Fitting a minibinder to a YlxR family protein

The surface this binder covers runs from a proline-rich tail, across several strands, to a helix and nearby loops, with arginines scattered throughout. The target is a YlxR family protein from Acidimicrobiales, possibly just one domain of it, and the binder is a helical miniprotein of 79 residues.

Target: MPPTRPPKAATTSGDTAGPVRTCVGCRQRHDQADLVRITRSDEGSLLVGRTLPGRGAWLCRASASCLDLAVRRNGFARSLRAPVSATALAELRSALDAGQGS

Starting binder: PPELSPEEFARRFNEIEADVDAGILDPDKNPAEVQRVMDRTLGGSSIYREIKRRAGAKPGEPIDVYDFNNIWDMYLEQQ

A model of the two together, with the target as the first chain:
Amino acid sequence: MPPTRPPKAATTSGDTAGPVRTCVGCRQRHDQADLVRITRSDEGSLLVGRTLPGRGAWLCRASASCLDLAVRRNGFARSLRAPVSATALAELRSALDAGQGS
Amino acid sequence: PPELSPEEFARRFNEIEADVDAGILDPDKNPAEVQRVMDRTLGGSSIYREIKRRAGAKPGEPIDVYDFNNIWDMYLEQQ
Repeated sequence: MPPTRPPKAATTSGDTAGPVRTCVGCRQRHDQADLVRITRSDEGSLLVGRTLPGRGAWLCRASASCLDLAVRRNGFARSLRAPVSATALAELRSALDAGQGS
Repeated sequence: PPELSPEEFARRFNEIEADVDAGILDPDKNPAEVQRVMDRTLGGSSIYREIKRRAGAKPGEPIDVYDFNNIWDMYLEQQ
């Protein structure tokens, strides 16, 4: 049984969810499996990977709209507590598109 | 004064989120004000202090309310 934390918009789906995280773009809580984890290297690059060390930000998988929201809201810099350049964001978008591959 | 129960802590945090949804608080334009409201409403709670510690916020540095959500969820997973 999960600890007490009433979800703001939760619906009962009939299954015990795994870990939940808040997307930096849409600002909604989702199952961690539906999100990607993004970290910032010391050089300022944004890296995708659940096991990478340091602070992480979470973003809805395969969602260009959530990425756009996060960029407009300066969500990565706020969540990662470090400046994030336009170049780093463009490289992140390219990495996320490549990771989706199809 | 007694420690906030997890339910009361969540209830108070939900009220802050409702103010954000209503436009009364704006975490994009005035994150410092949101932080001050959180400190006032949730201050004195060991849960709040622990989440702030895990967030790595320096004194006076605002914590993004949505990052706070993530750290809170991770904290609860550890029980």

Nothing here is measured: every structure and every effect on binding is a model's prediction. Each round mutates the running best binder and is compared with it.

Problem: Is aspartate 73 to glycine an upgrade?

Solution: No, a large predicted downgrade. Asp73, in the binder's fourth helix, forms salt bridges with target Arg5 and Arg29 and rests against Val20. Glycine offers no charge and tends to loosen helices, either of which could explain why no reliable pose emerges.

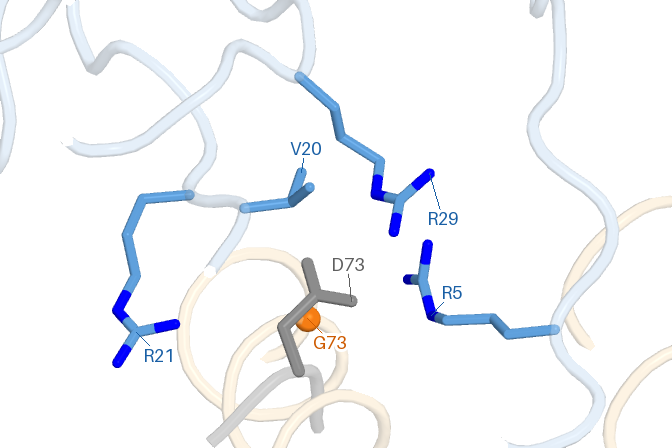
Aspartate 73 to glycine, overlaid on the earlier pose near target Arg5, Val20 and Arg29, with the old side chain gray, the new orange and the target blue. Only one of the repeated predictions is pictured each time, with dashes for its possible hydrogen bonds; some don't hold up in repeat predictions, and the text doesn't count them.

Problem: Do arginine 54 to tryptophan and tyrosine 66 to tryptophan together make this a weaker binder?

Solution: Yes, much weaker in the model, with no convincing placement. Arg54, in the third helix, only grazes target Arg55, while Tyr66, in the fourth, lies against target Thr22 and Arg27. The bulky rings may not fit, but neither mutation can be blamed alone.

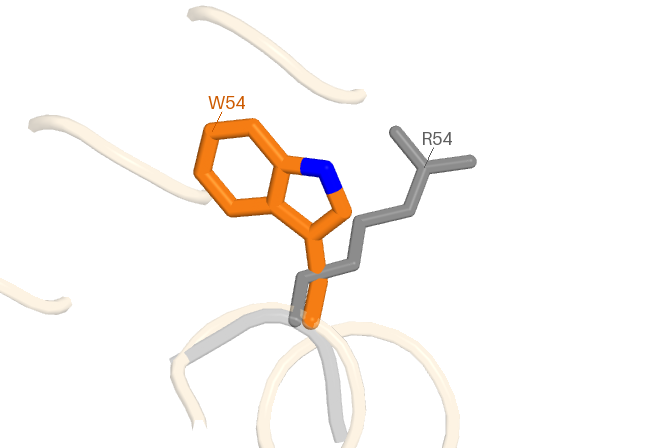
Arginine 54 to tryptophan, overlaid on the earlier pose.

Problem: Is the aspartate 28 to glutamate variant expected to keep, gain or lose binding?

Solution: Likely to lose a great deal. Asp28 sits in a binder loop and pairs with target Arg27 and Arg78. Glutamate keeps the charge but adds a carbon, and the docking becomes uncertain, suggesting that reach matters here.

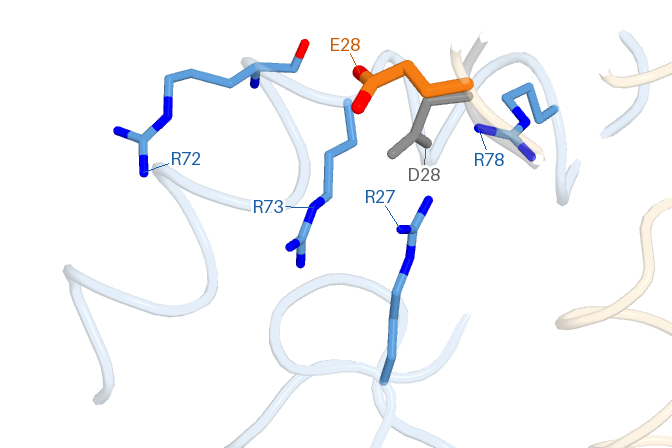
Aspartate 28 to glutamate, overlaid on the earlier pose near target Arg27, Arg73 and Arg78.

Problem: Is glutamate 61 to alanine deleterious to binding?

Solution: Yes, severely so in the prediction. Glu61, in the loop before the fourth helix, makes a salt bridge with target Arg81. Alanine cannot, which probably explains the lack of a dependable pose.

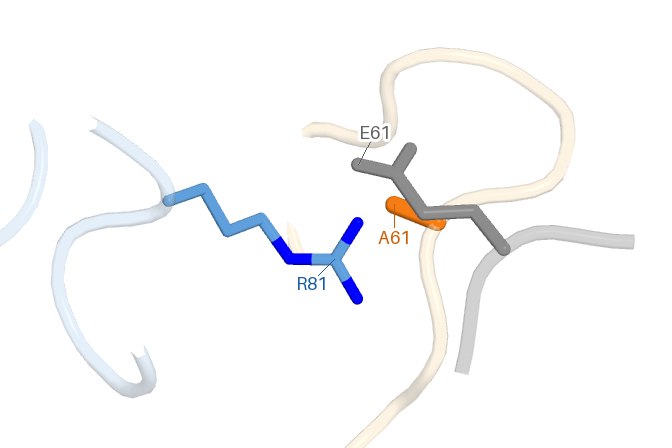
Glutamate 61 to alanine, overlaid on the earlier pose near target Arg81.

Problem: Is tryptophan 72 to tyrosine an upgrade?

Solution: Yes, a predicted upgrade, and it joins the running best. Either ring lies against target Arg5 from the fourth helix. With tyrosine, the binder's first helix also engages that arginine, Phe13 by packing and Glu17 through a salt bridge. The smaller ring may leave them room.

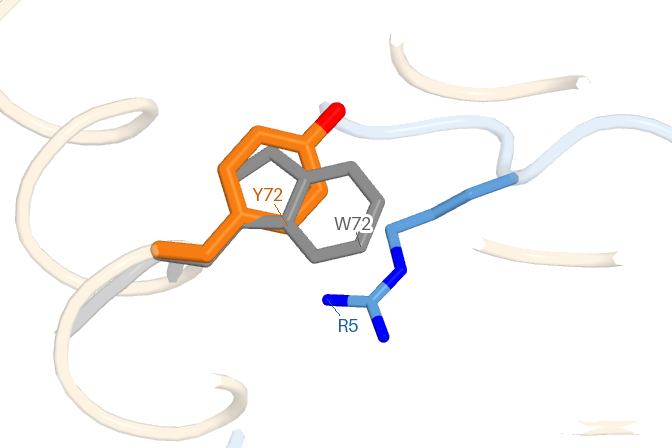
Tryptophan 72 to tyrosine, beside target Arg5.

Problem: Does aspartate 64 to tyrosine make this a weaker binder?

Solution: Yes, far weaker by prediction. Asp64, in the same loop as Glu61, pairs with target Arg78. Tyrosine trades a compact negative charge for a large neutral ring, apparently a poor exchange, since the model cannot settle on a complex.

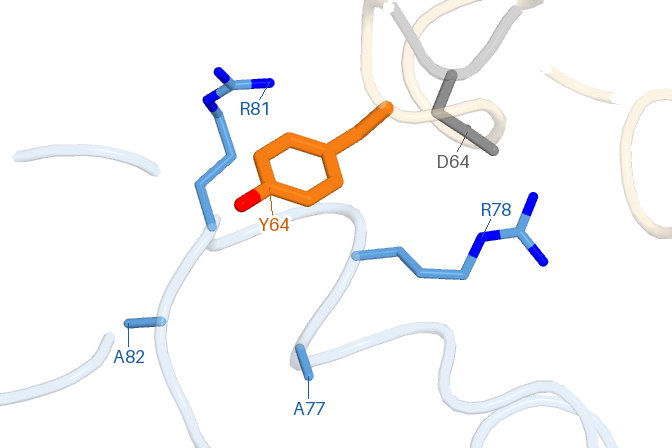
Aspartate 64 to tyrosine, overlaid on the earlier pose near target Arg78 and Arg81.

Problem: Should we expect the aspartate 73 to tryptophan variant to keep, gain or lose binding?

Solution: Likely to lose it badly, with no trustworthy pose. Like glycine, tryptophan cannot make the salt bridges to target Arg5 and Arg29. With both the smallest and largest replacements faring poorly, the missing charge is the simplest explanation.

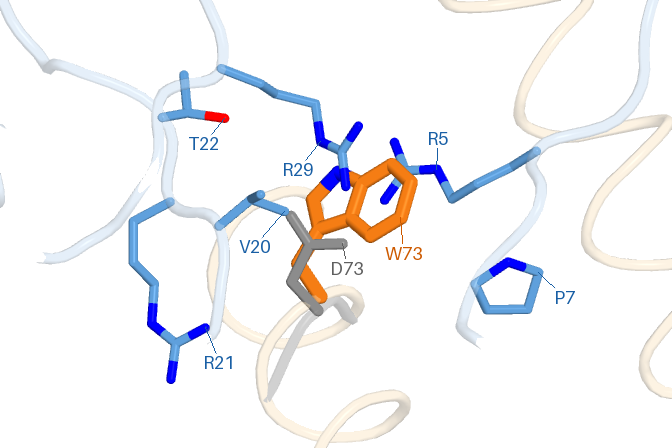
Aspartate 73 to tryptophan, overlaid on the earlier pose near target Arg5, Val20 and Arg29.

Problem: Is asparagine 69 to alanine deleterious to binding?

Solution: Yes, the model finds it highly deleterious and leaves the pose unresolved. From the fourth helix, Asn69 hydrogen bonds to target Arg5 and Thr22. Alanine suits a helix but lacks the amide that seems to tie these two parts of the target together.

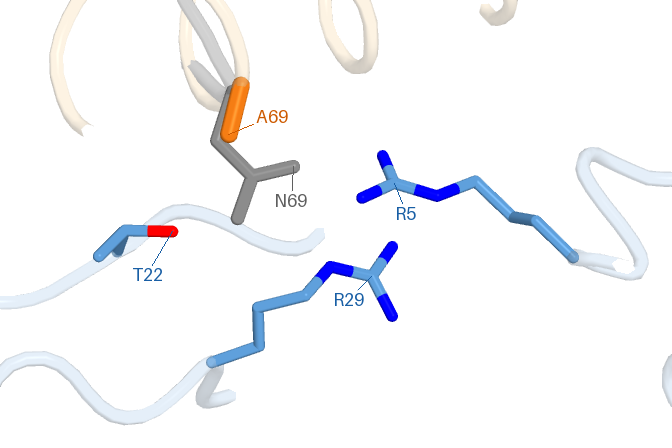
Asparagine 69 to alanine, overlaid on the earlier pose near target Arg5 and Thr22.

Problem: Is phenylalanine 13 to isoleucine an upgrade?

Solution: No, a steep computed downgrade, without a credible pose. Phe13, in the first helix, leans on target Arg5. Branched isoleucine may be a poor substitute for the flat ring, either against the arginine or within the binder's own fold.

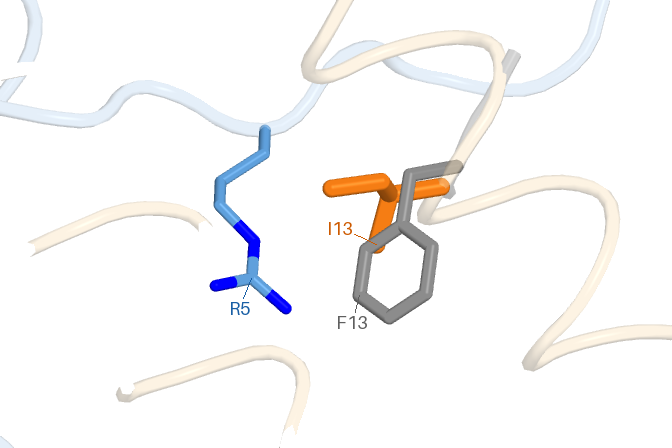
Phenylalanine 13 to isoleucine, overlaid on the earlier pose near target Arg5.

Problem: Does aspartate 28 to glutamate, now alongside Tyr72, make this a weaker binder?

Solution: Yes, again predicted to be much weaker. This time a pose forms, but it is displaced. Glu28 keeps target Arg27 and swaps Arg78 for Arg73, while binder Pro27 loses its backbone hydrogen bond to target Arg78 and binder Asn70 leaves target Arg21. The longer side chain seems to find partners at its neighbors' expense.

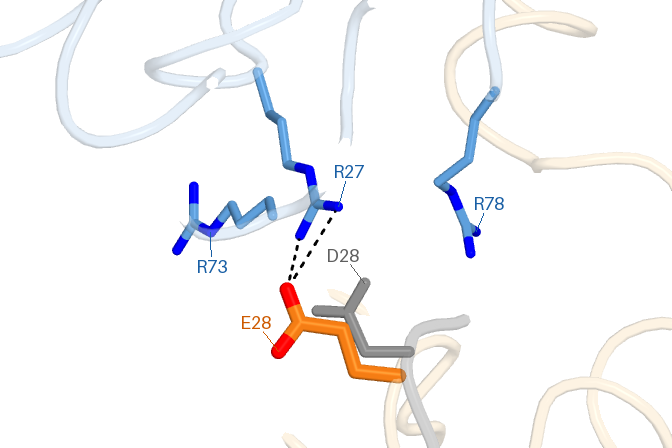
Aspartate 28 to glutamate, with target Arg27, Arg73 and Arg78.

Problem: Is the variant combining proline 62 to glutamate and isoleucine 71 to glutamate expected to keep, gain or lose binding?

Solution: Likely to gain, and both mutations carry forward. Before and after, loop position 62 only brushes target Arg81, and position 71 in the fourth helix has no lasting target contact. Elsewhere, binder Arg54 and Gly56 gain backbone hydrogen bonds to target Arg55 and Arg81 respectively, and binder Asp67 bonds to target Ser79. Binder Pro27 and Asp28 let go of target Arg78, and binder Tyr66 leaves target Thr22. Extra negative charge or a freer loop could be helping, but the credit cannot be divided.

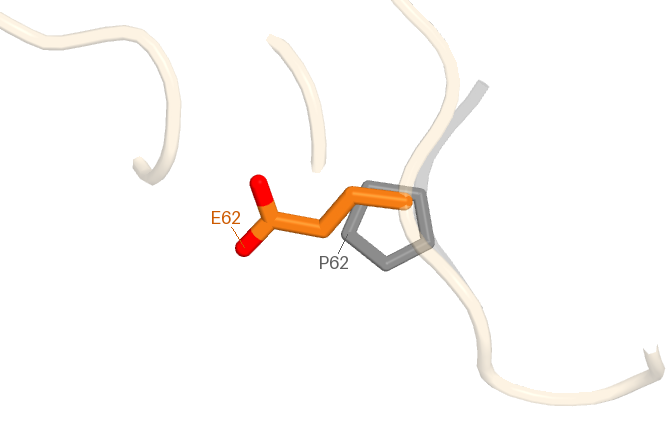
Proline 62 to glutamate in close-up.

Problem: Is glutamate 17 to leucine deleterious to binding?

Solution: No, it is predicted to be advantageous, and it enters the running best. This first-helix position gives up its salt bridge to target Arg5 and packs against Pro6, whose nonpolar ring plausibly suits leucine. Binder Ala10 now meets target Pro3, binder Asn14 hydrogen bonds to the backbone of target Thr4, and binder Asp73 regains target Val20. Binder Phe13 loses its contact with target Arg5, hinting that its value lies partly in the fold.

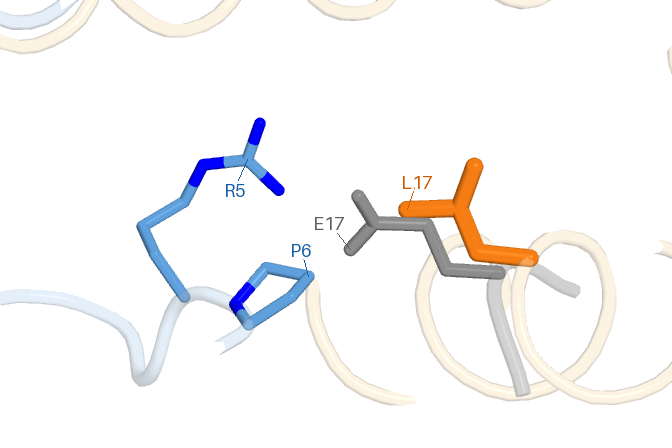
Glutamate 17 to leucine, with target Arg5 and Pro6.

Problem: Is glutamate 62 to glutamine an upgrade?

Solution: No, a modelled downgrade. In the running best, Glu62 has a backbone hydrogen bond to target Arg81, which Gln62 merely skims. Binder Asp67 leaves target Ser79 and, along with binder Glu71, pairs with target Arg55, while binder Pro27 recovers its bond to target Arg78. These gains do not compensate, so the charge at 62 may help position the loop.

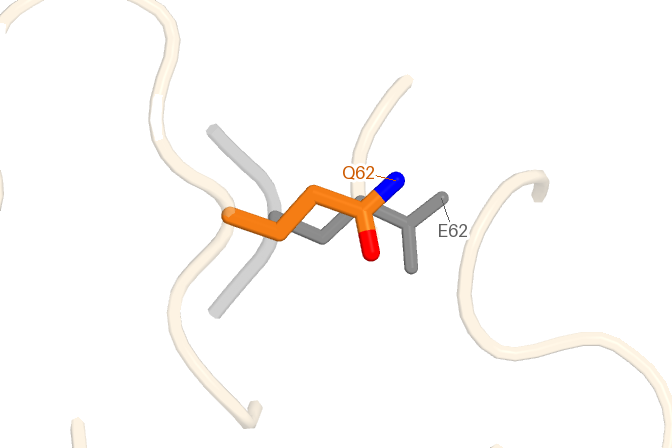
Glutamate 62 to glutamine in close-up.

Problem: Does glycine 56 to glutamate make this a weaker binder?

Solution: Yes, it is computed to be far weaker. Gly56, in the loop after the third helix, makes a backbone hydrogen bond to target Arg81, whereas Glu56 hardly reaches Arg81 or Arg55. The binder moves, and its Glu71 pairs with target Arg55, but its Ala10, Asn14 and Glu62 lose their holds on target Pro3, Thr4 and Arg81. The turn probably needs glycine's flexibility or small size.

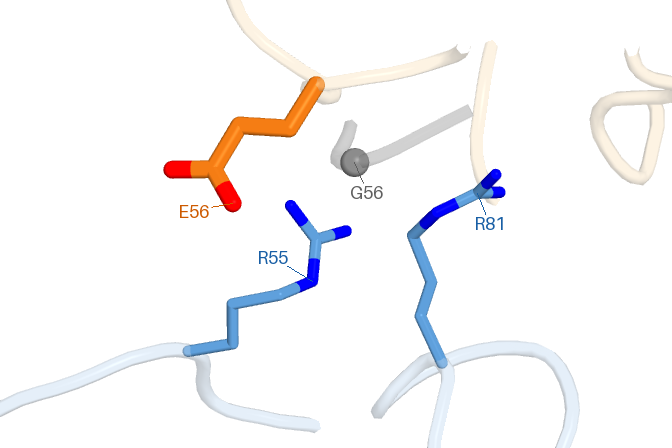
Glycine 56 to glutamate, with target Arg55 and Arg81.

Problem: Would the isoleucine 63 to glutamate variant be expected to keep, gain or lose binding?

Solution: Likely to lose heavily, with no firm pose. Ile63 has only a glancing contact with target Arg81, so the interface does not explain this. It may anchor its loop to the binder's core, where a charge would be costly.

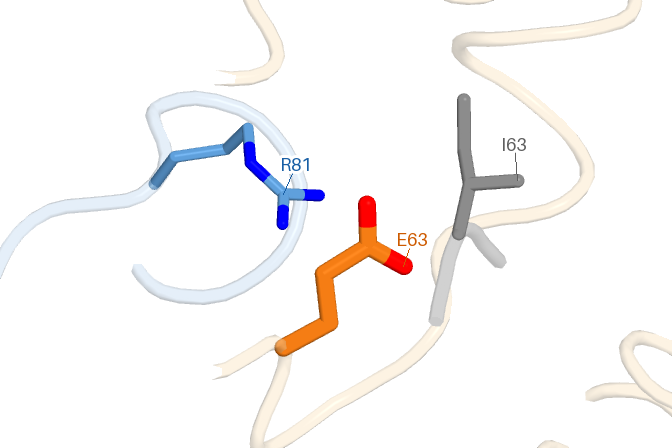
Isoleucine 63 to glutamate, overlaid on the earlier pose near target Arg81.

Problem: Is aspartate 28 to tryptophan deleterious to binding?

Solution: Yes, strongly so by prediction, and the binder finds no clear placement. Asp28 now pairs only with target Arg27, and tryptophan removes that charge. Since glutamate also fares badly, the site appears to need a short side chain, probably an acidic one.

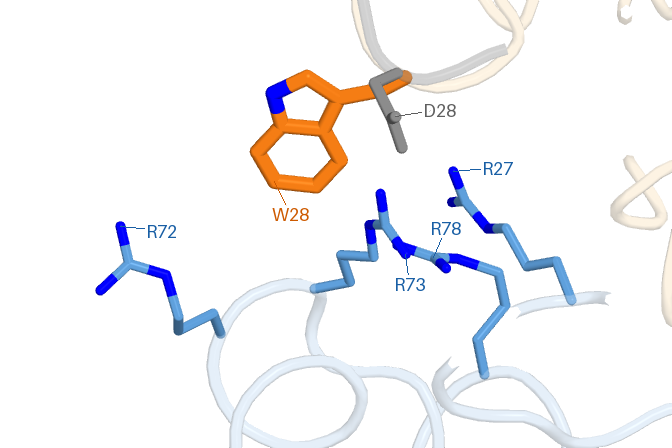
Aspartate 28 to tryptophan, overlaid on the earlier pose near target Arg27, Arg73 and Arg78.

Problem: Is asparagine 70 to glutamate an upgrade?

Solution: No, a major predicted downgrade, with the pose in doubt. Asn70, in the fourth helix, nestles against target Thr22 and hydrogen bonds to its backbone. Glutamate is longer and cannot donate a hydrogen bond through its side chain, which may spoil that fit.

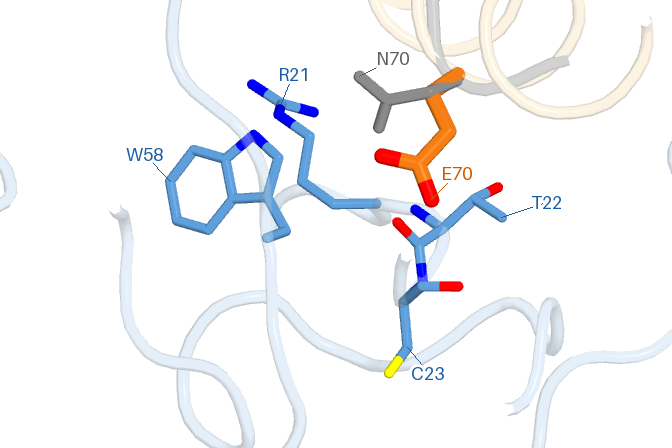
Asparagine 70 to glutamate, overlaid on the earlier pose near target Arg21, Thr22 and Trp58.

The best design overall carries tryptophan 72 to tyrosine, proline 62 to glutamate, isoleucine 71 to glutamate and glutamate 17 to leucine. It is predicted to be far better than the start, with a confidently modelled interface.

Final binder: PPELSPEEFARRFNEILADVDAGILDPDKNPAEVQRVMDRTLGGSSIYREIKRRAGAKPGEEIDVYDFNNEYDMYLEQQ

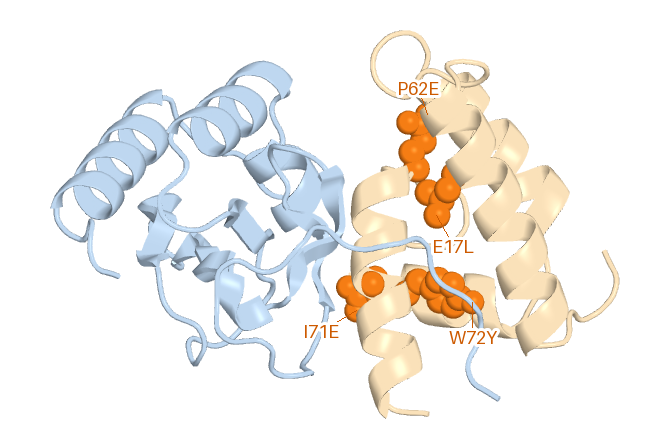
The final complex, with the target pale blue, the binder pale orange and the mutated side chains as orange spheres.

The predictions favor precisely placed acids against this target's arginines: binder Asp73 for Arg5 and Arg29, Asp28 for Arg27, Glu61 for Arg81 and Asp64 for Arg78. They also prefer glutamate to glutamine at binder position 62. Binder Glu77 pairs with target Arg21, though no round tests it.

Around target Thr22, the model favors the amides of binder Asn69 and Asn70. Along the target's tail, it favors binder Tyr72 against Arg5 and Leu17 against Pro6, with binder Phe13 retained. Binder Gly56 and Ile63 are best kept, probably to shape their loop.

What the predictions discourage is stripping charge from the four tested anchoring acids, lengthening binder Asp28, or adding glutamate indiscriminately. At binder positions 56, 63 and 70, it is expected to cost binding even against so positive a surface.